Biochemist: Which surface of the target, a WG repeat-containing protein from a Chitinophagaceae bacterium, does this 70-residue minibinder cover?

The target is: MKKLYLLLILSGVILAGCSKRVYYEDDIDPDYWMRTHEKGIVAYVDYFSGNYIVDTNNGYAVIEAWGSITPREYDREYGNFSNPGVQTIYNREGGYFTEGRVIDSWLTWSEAMYLLEDISE

The starting binder is: SEERRQAAVAYFMQRIEAAYERSGDEAAYEELRRLLALSQDPSLSREERSEAGRELWFRLMAEEQALAAQ

Structure prediction before any mutation:
Amino acid sequence: MKKLYLLLILSGVILAGCSKRVYYEDDIDPDYWMRTHEKGIVAYVDYFSGNYIVDTNNGYAVIEAWGSITPREYDREYGNFSNPGVQTIYNREGGYFTEGRVIDSWLTWSEAMYLLEDISE
Amino acid sequence: SEERRQAAVAYFMQRIEAAYERSGDEAAYEELRRLLALSQDPSLSREERSEAGRELWFRLMAEEQALAAQ
């Protein structure tokens, strides 16, 4: 009883203490978001910086971390990857909305990797 | 973004040349150069160019890592 109560309290504190820039699903309908936004598959992650590359139908996009949760490779993400600037991104595998800064898009892999290395120094 | 493309090409070419200067490995040098050329070949699809670029990246990183361990 007391051990379970302590675990529930600790779990609640840990969850409430997460400070990453995320939006709860209740604020935005994820199914509608996925139907109306560009799909990208995470192709490469620099885990030190949290910056990453997304493979979209129009080419690669480079995402700068914006206090966001760092995704894992092969995660499906949905957002406005074609426009530079801070964009709302839905991560389907994690079931969360977050923010990421689109640096550039419609790149080849070599262009994207060079840019990722440049911004992650 | 022709400027960004040219900067990327120059960046990878510089790393390929540096690896060759340390290794003297002609076969590796020629393969890395071939992959760089494929990554820029306008007769290929974007997907094919990107696949060549990805293979270039991983082979180059592996060679650089092996040279650093010497």
């Amino acid at each position: 009883m007391k051990k379970l109560y302590l675990l529930l309290i600790l779990s609640g504190v840990i969850l409430a203490g997460c400070s990453k820039r995320v939006y709860y699903e209740d604020d935005i309908d994820p199914d509608y978001w996925m139907r109306t936004h560009e799909k990208g598959i995470v192709a490469y992650v620099d885990y030190f910086s949290g910056n990453y590359i997304v493979d979209t139908n129009n080419g690669y996009a480079v995402i700068e971390a914006w206090g966001s949760i760092t995704p894992r490779e092969y995660d499906r993400e949905y957002g406005n990857f074609s426009n530079p600037g801070v964009q709302t991104i839905y991560n389907r595998e994690g079931g969360y909305f977050t923010e990421g800064r689109v640096i550039d898009s419609w790149l080849t892999w070599s262009e994207a990797m060079y840019l990722l290395e440049d911004i992650s120094e | 973004s022709e400027e960004r493309r040219q900067a990327a090409v120059a960046y990878f070419m510089q790393r390929i040349e540096a690896a060759y200067e340390r290794s003297g490995d002609e076969a590796a040098y020629e393969e890395l150069r071939r992959l760089l050329a494929l990554s820029q070949d306008p007769s290929l699809s974007r997907e094919e160019r990107s696949e060549a670029g990805r293979e270039l990246w991983f082979r180059l990183m592996a060679e650089e890592q092996a040279l650093a361990a010497q």

Structural biologist: The binder's first and third helices cover a target helix bearing W109, S110, E111, M113, Y114 and E117, along with nearby strands and loops. All the structures and binding effects we discuss are computed, not measured.

Biochemist: The first variant is F12->M. Binder F12 lies against target S110 and M113. Is binding up, down or flat?

Structural biologist: Down, by prediction. The variant finds no reliable placement, so the ring may give this design support that flexible methionine cannot.

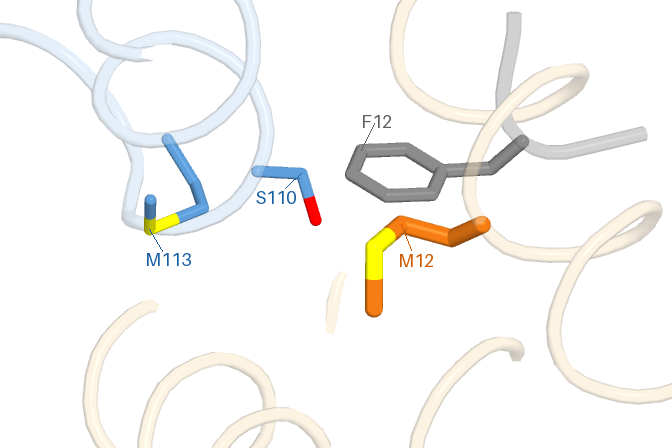
F12->M beside target S110 and M113, with the old side chain gray, the new one orange and target residues blue. Each close-up shows one of several predicted models, with close polar atoms joined by dashes; the text counts only contacts that most of the models share.

Biochemist: Binder W57 touches target W109, M113 and E117. How does W57->F compare with the running best, still the starting design?

Structural biologist: It probably underperforms. Its position on the target becomes uncertain, perhaps because a smaller ring cannot span that patch.

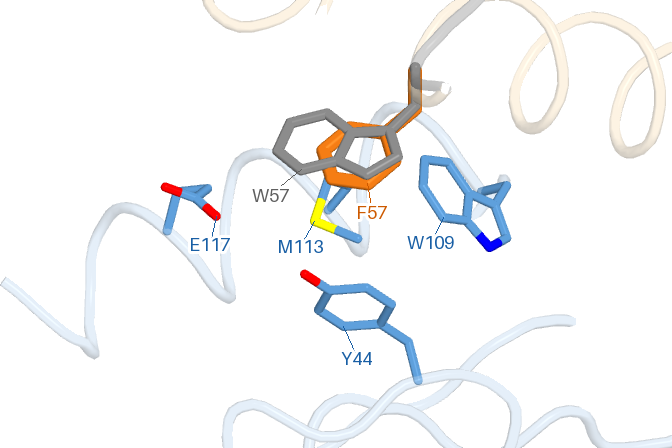
W57->F laid onto the earlier pose, with target Y44, W109, M113 and E117.

Biochemist: Binder Y11 rests against target Y114. What affinity change is expected for Y11->R?

Structural biologist: A large decrease, with no dependable binding arrangement. A flexible, charged side chain seems a poor replacement for ring-to-ring contact.

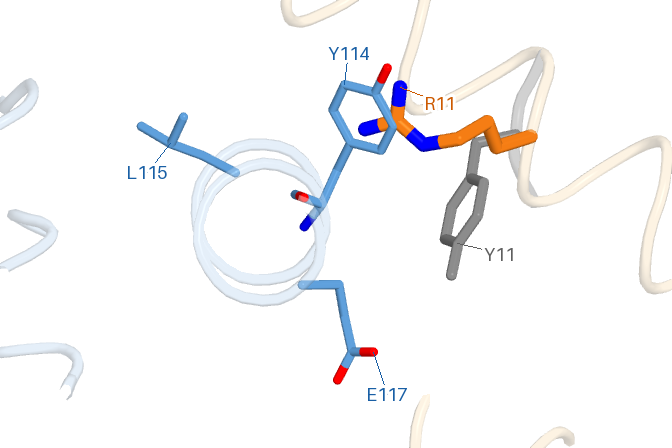
Y11->R laid onto the earlier pose, with target Y114, L115 and E117.

Biochemist: Binder A8 also meets target Y114. Is A8->L favourable?

Structural biologist: Yes, it is predicted to be, and it becomes the running best. Leucine reaches target S110 and E111 as well as Y114, probably filling space that alanine leaves empty. Elsewhere, binder F58 gains contact with target W109, while A7 loses its hold on Y114 and F12 on S110 and M113.

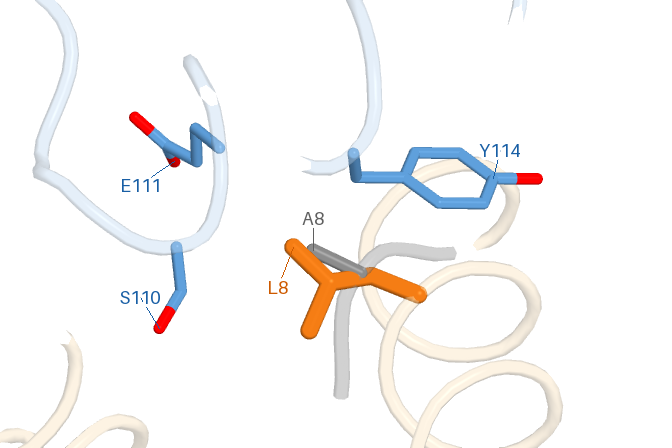
A8->L with target S110, E111 and Y114.

Biochemist: Binder S50 hydrogen-bonds to the backbone of target W109. Up, down or flat for S50->P?

Structural biologist: Far down in the prediction, with no trustworthy placement. Proline has no hydroxyl for that bond and may also distort the third helix.

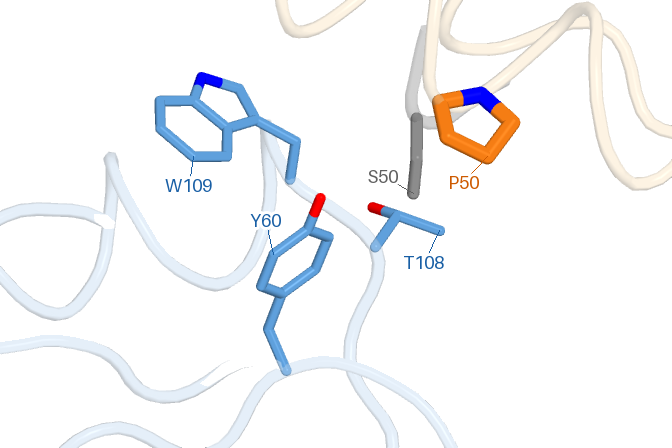
S50->P laid onto the earlier pose, with target Y60, T108 and W109.

Biochemist: Binder R46 now only grazes target N57 to G59 and W106 to T108. How does R46->F compare with the running best?

Structural biologist: It probably outperforms it, and we carry it forward. Phenylalanine settles against target G59, W106, L107 and T108. That largely nonpolar patch seems to suit a flat ring better than a charged chain.

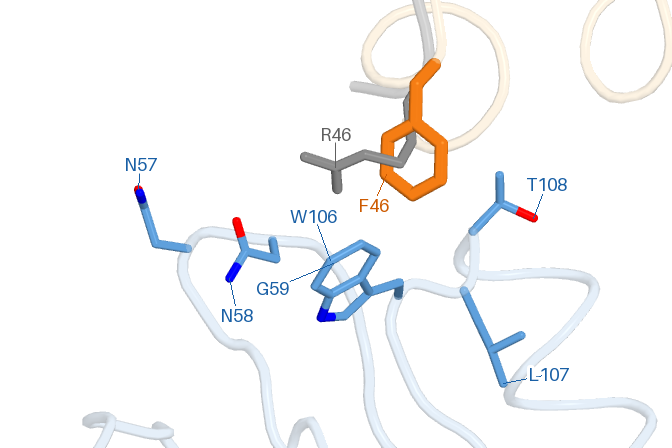
R46->F with target N57, N58, G59, W106, L107 and T108.

Biochemist: Neither R22 nor E63 of the binder keeps a contact with the target. What is the expected affinity change for R22->E + E63->L?

Structural biologist: An increase, so both join the running best. The new residues make no lasting contact either, leaving the gain unexplained, and neither substitution can be credited alone.

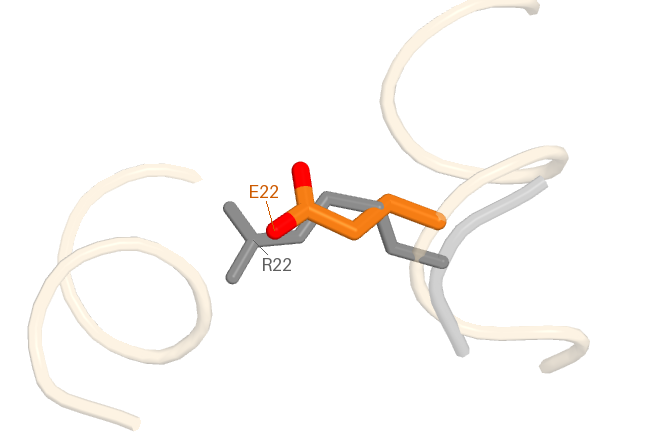
R22->E, with no target residue close enough to draw.

Biochemist: Binder R4 forms a salt bridge with target D104, and F12 brushes S110 and Y114. Is R4->A + F12->G favourable?

Structural biologist: No, it is predicted to be strongly unfavourable. The binder sits differently, with neither position engaged. Losing the charge pair could be responsible, as could glycine loosening the helix.

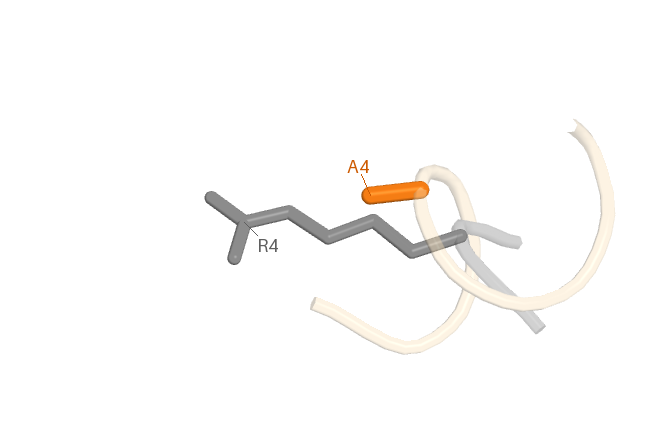
R4->A with the old binder laid onto the new pose and no target residue close enough to draw.

Biochemist: Binder W57 now touches target Y44 as well as W109, M113 and E117. In this setting, is W57->F up, down or flat?

Structural biologist: Down, as modelled. Phenylalanine keeps Y44, W109 and M113 but misses E117, which suggests that tryptophan's extra reach matters.

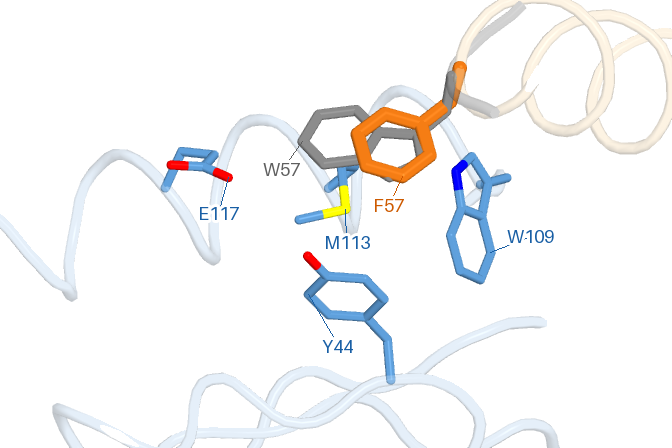
W57->F with target Y44, W109, M113 and E117.

Biochemist: Binder M61 skims target Y44. How does M61->L compare with the running best?

Structural biologist: It probably matches it, and is not adopted. Leucine gives up that faint contact, which apparently contributes little.

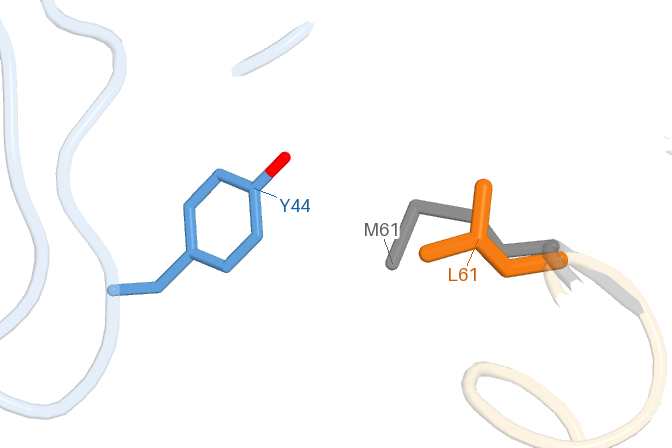
M61->L with target Y44.

Biochemist: Binder A18 and Q65 have no persistent target partners. What affinity change is expected for A18->E + Q65->R?

Structural biologist: None to speak of, so the running best stands. Neither new charge finds a partner on the target.

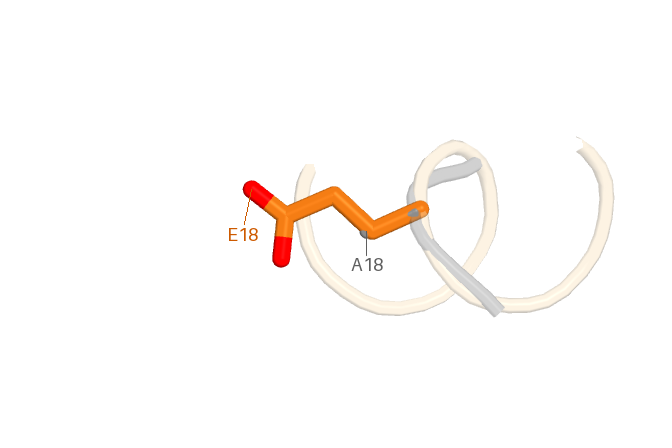
A18->E, with no target residue close enough to draw.

Biochemist: Binder A7 is back against target Y114 in the running best, and R54 lies along W109. Is A7->N + R54->L favourable?

Structural biologist: No, the prediction is much worse. The binder shifts and both contacts go, along with those from W57 to target E117 and F58 to W109. Either substitution might dislodge it, and this pair cannot tell us which.

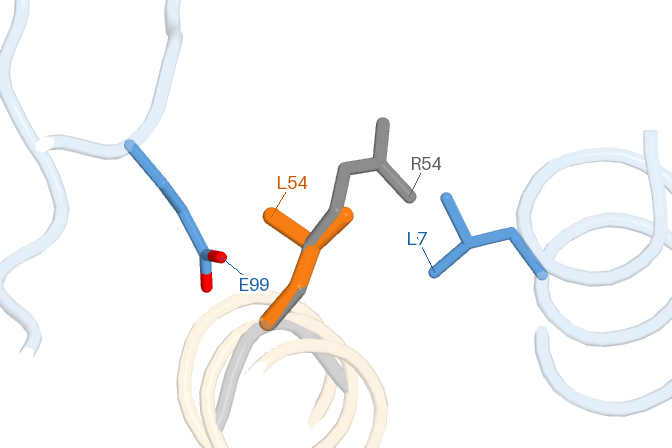
R54->L with the old binder laid onto the new pose, beside target L7 and E99.

Biochemist: Binder F46 covers target G59 and W106 to T108, while F58 touches W109. Up, down or flat for F46->R + F58->D?

Structural biologist: Sharply down, by prediction. Arginine only skirts its patch, and aspartate leaves W109. Arginine already did worse at 46, but trading a ring for a charge at 58 may add to the loss.

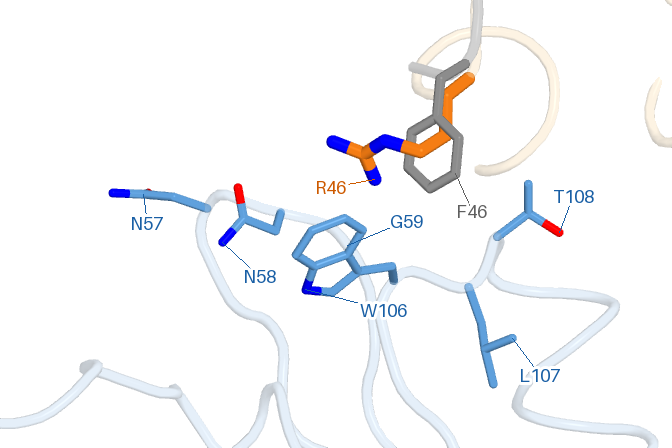
F46->R with target N57, N58, G59, W106, L107 and T108.

Biochemist: How does Q65->R alone, at a binder position with no regular target contact, compare with the running best?

Structural biologist: It probably matches it, and is left out. Arginine stays unengaged too. This suggests that A18->E was also roughly neutral in the earlier pair.

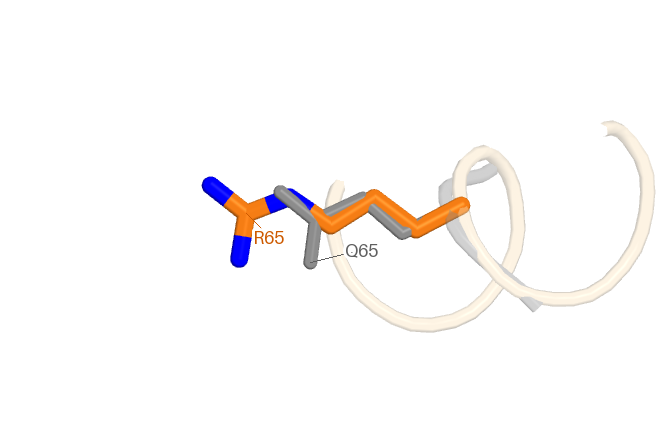
Q65->R, with no target residue close enough to draw.

Biochemist: What is the expected affinity change for A7->V, where the binder's alanine meets target Y114?

Structural biologist: A decrease. Valine still touches Y114, so the contacts offer no clear explanation. Its branched side chain may fit less comfortably, and it is less suited to a helix than alanine.

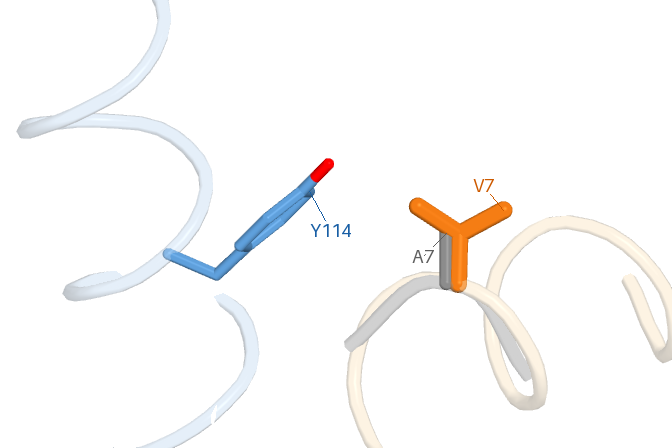
A7->V with target Y114.

Biochemist: Binder L8 nestles among target S110, E111 and Y114, and F58 meets W109. Is L8->F + F58->D favourable?

Structural biologist: No, it is predicted to be very unfavourable, with no convincing placement. Phenylalanine may crowd the space that leucine fills. However, both variants containing F58->D fare badly, so the blame cannot be pinned on position 8.

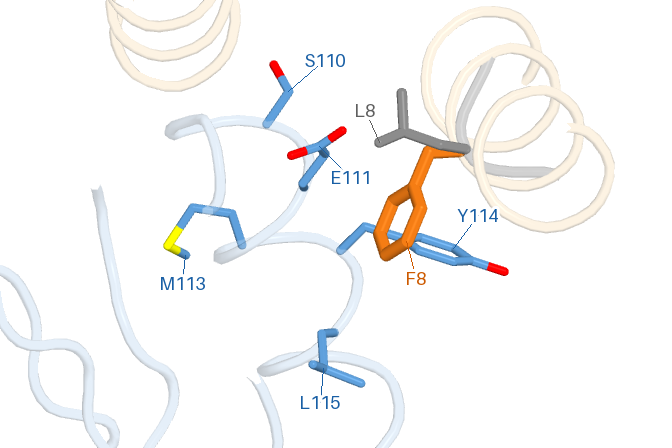
L8->F laid onto the earlier pose, with target S110, E111, M113, Y114 and L115.

Biochemist: Up, down or flat for F46->M, replacing the binder's ring against target G59, W106, L107 and T108?

Structural biologist: Down, in the model. Methionine keeps only W106 and T108, and binder S50 loses its contact with T108. Being nonpolar seems insufficient here without the ring's breadth.

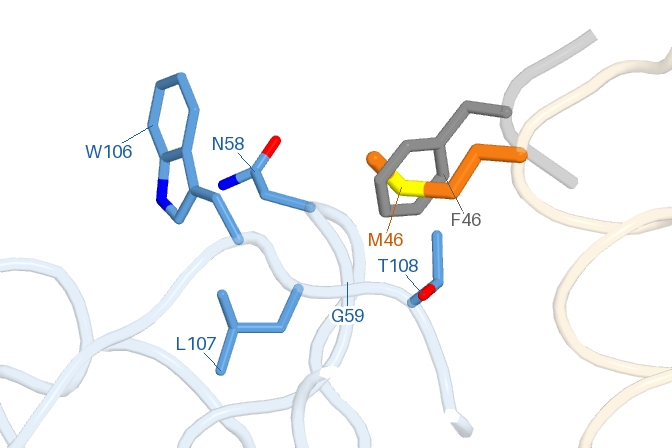
F46->M with target N58, G59, W106, L107 and T108.

Biochemist: Binder W57 spans target Y44, W109, M113 and E117. How does W57->R compare with the running best?

Structural biologist: It probably underperforms by a wide margin, and its placement is unresolved. Arginine could in principle pair with E117, but the rest of the patch is aromatic or nonpolar and seems to need a broad ring.

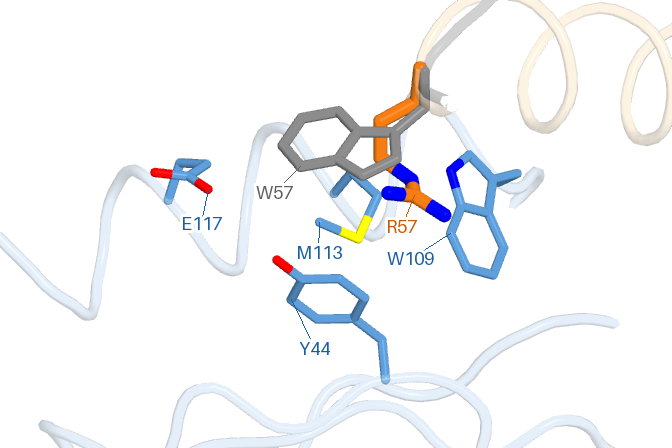
W57->R laid onto the earlier pose, with target Y44, W109, M113 and E117.

Biochemist: Binder R54 runs along target W109. What affinity change is expected for R54->L alone?

Structural biologist: A large decrease, with no settled binding arrangement. Arginine may lay its long chain and positive charge against the tryptophan ring in a way leucine cannot. This substitution could by itself explain the loss when it was paired with A7->N.

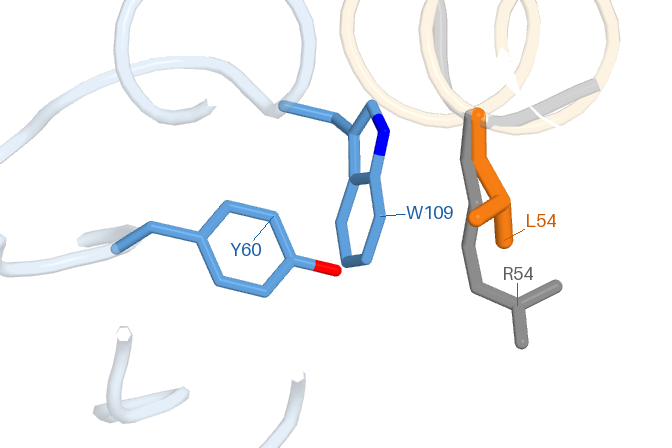
R54->L laid onto the earlier pose, with target Y60 and W109.

Biochemist: Which design is best overall?

Structural biologist: The one carrying A8->L + R22->E + R46->F + E63->L. It is predicted to bind far better than the starting design, with a confidently modelled interface.

Its sequence is: SEERRQALVAYFMQRIEAAYEESGDEAAYEELRRLLALSQDPSLSFEERSEAGRELWFRLMALEQALAAQ

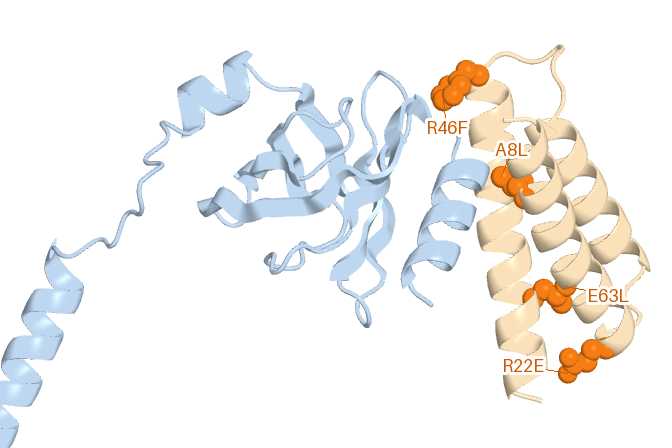
The whole final complex, with the target pale blue, the binder pale orange and side chains that differ from the start as orange spheres.

Biochemist: What does this target want from a binder?

Structural biologist: The predictions favor close packing around target Y114 and W109. On the binder's first helix, that means a small alanine at 7, leucine at 8 and an aromatic ring at 11, all meeting Y114. R4 adds a salt bridge to target D104, though its value is never isolated.

On the third helix, they favor phenylalanine at 46 over target G59 and W106 to T108, and serine at 50 bonding to the backbone of W109. Binder R54, W57 and F58 surround that tryptophan, with W57 also reaching target Y44, M113 and E117.

They argue against proline at 50, leucine at 54, valine at 7, a smaller ring at 57, methionine at 46 and arginine at 11, 46 or 57. Binder F12 is prudent to keep and aspartate at 58 is suspect, while the substitutions at 18, 61 and 65 make little predicted difference.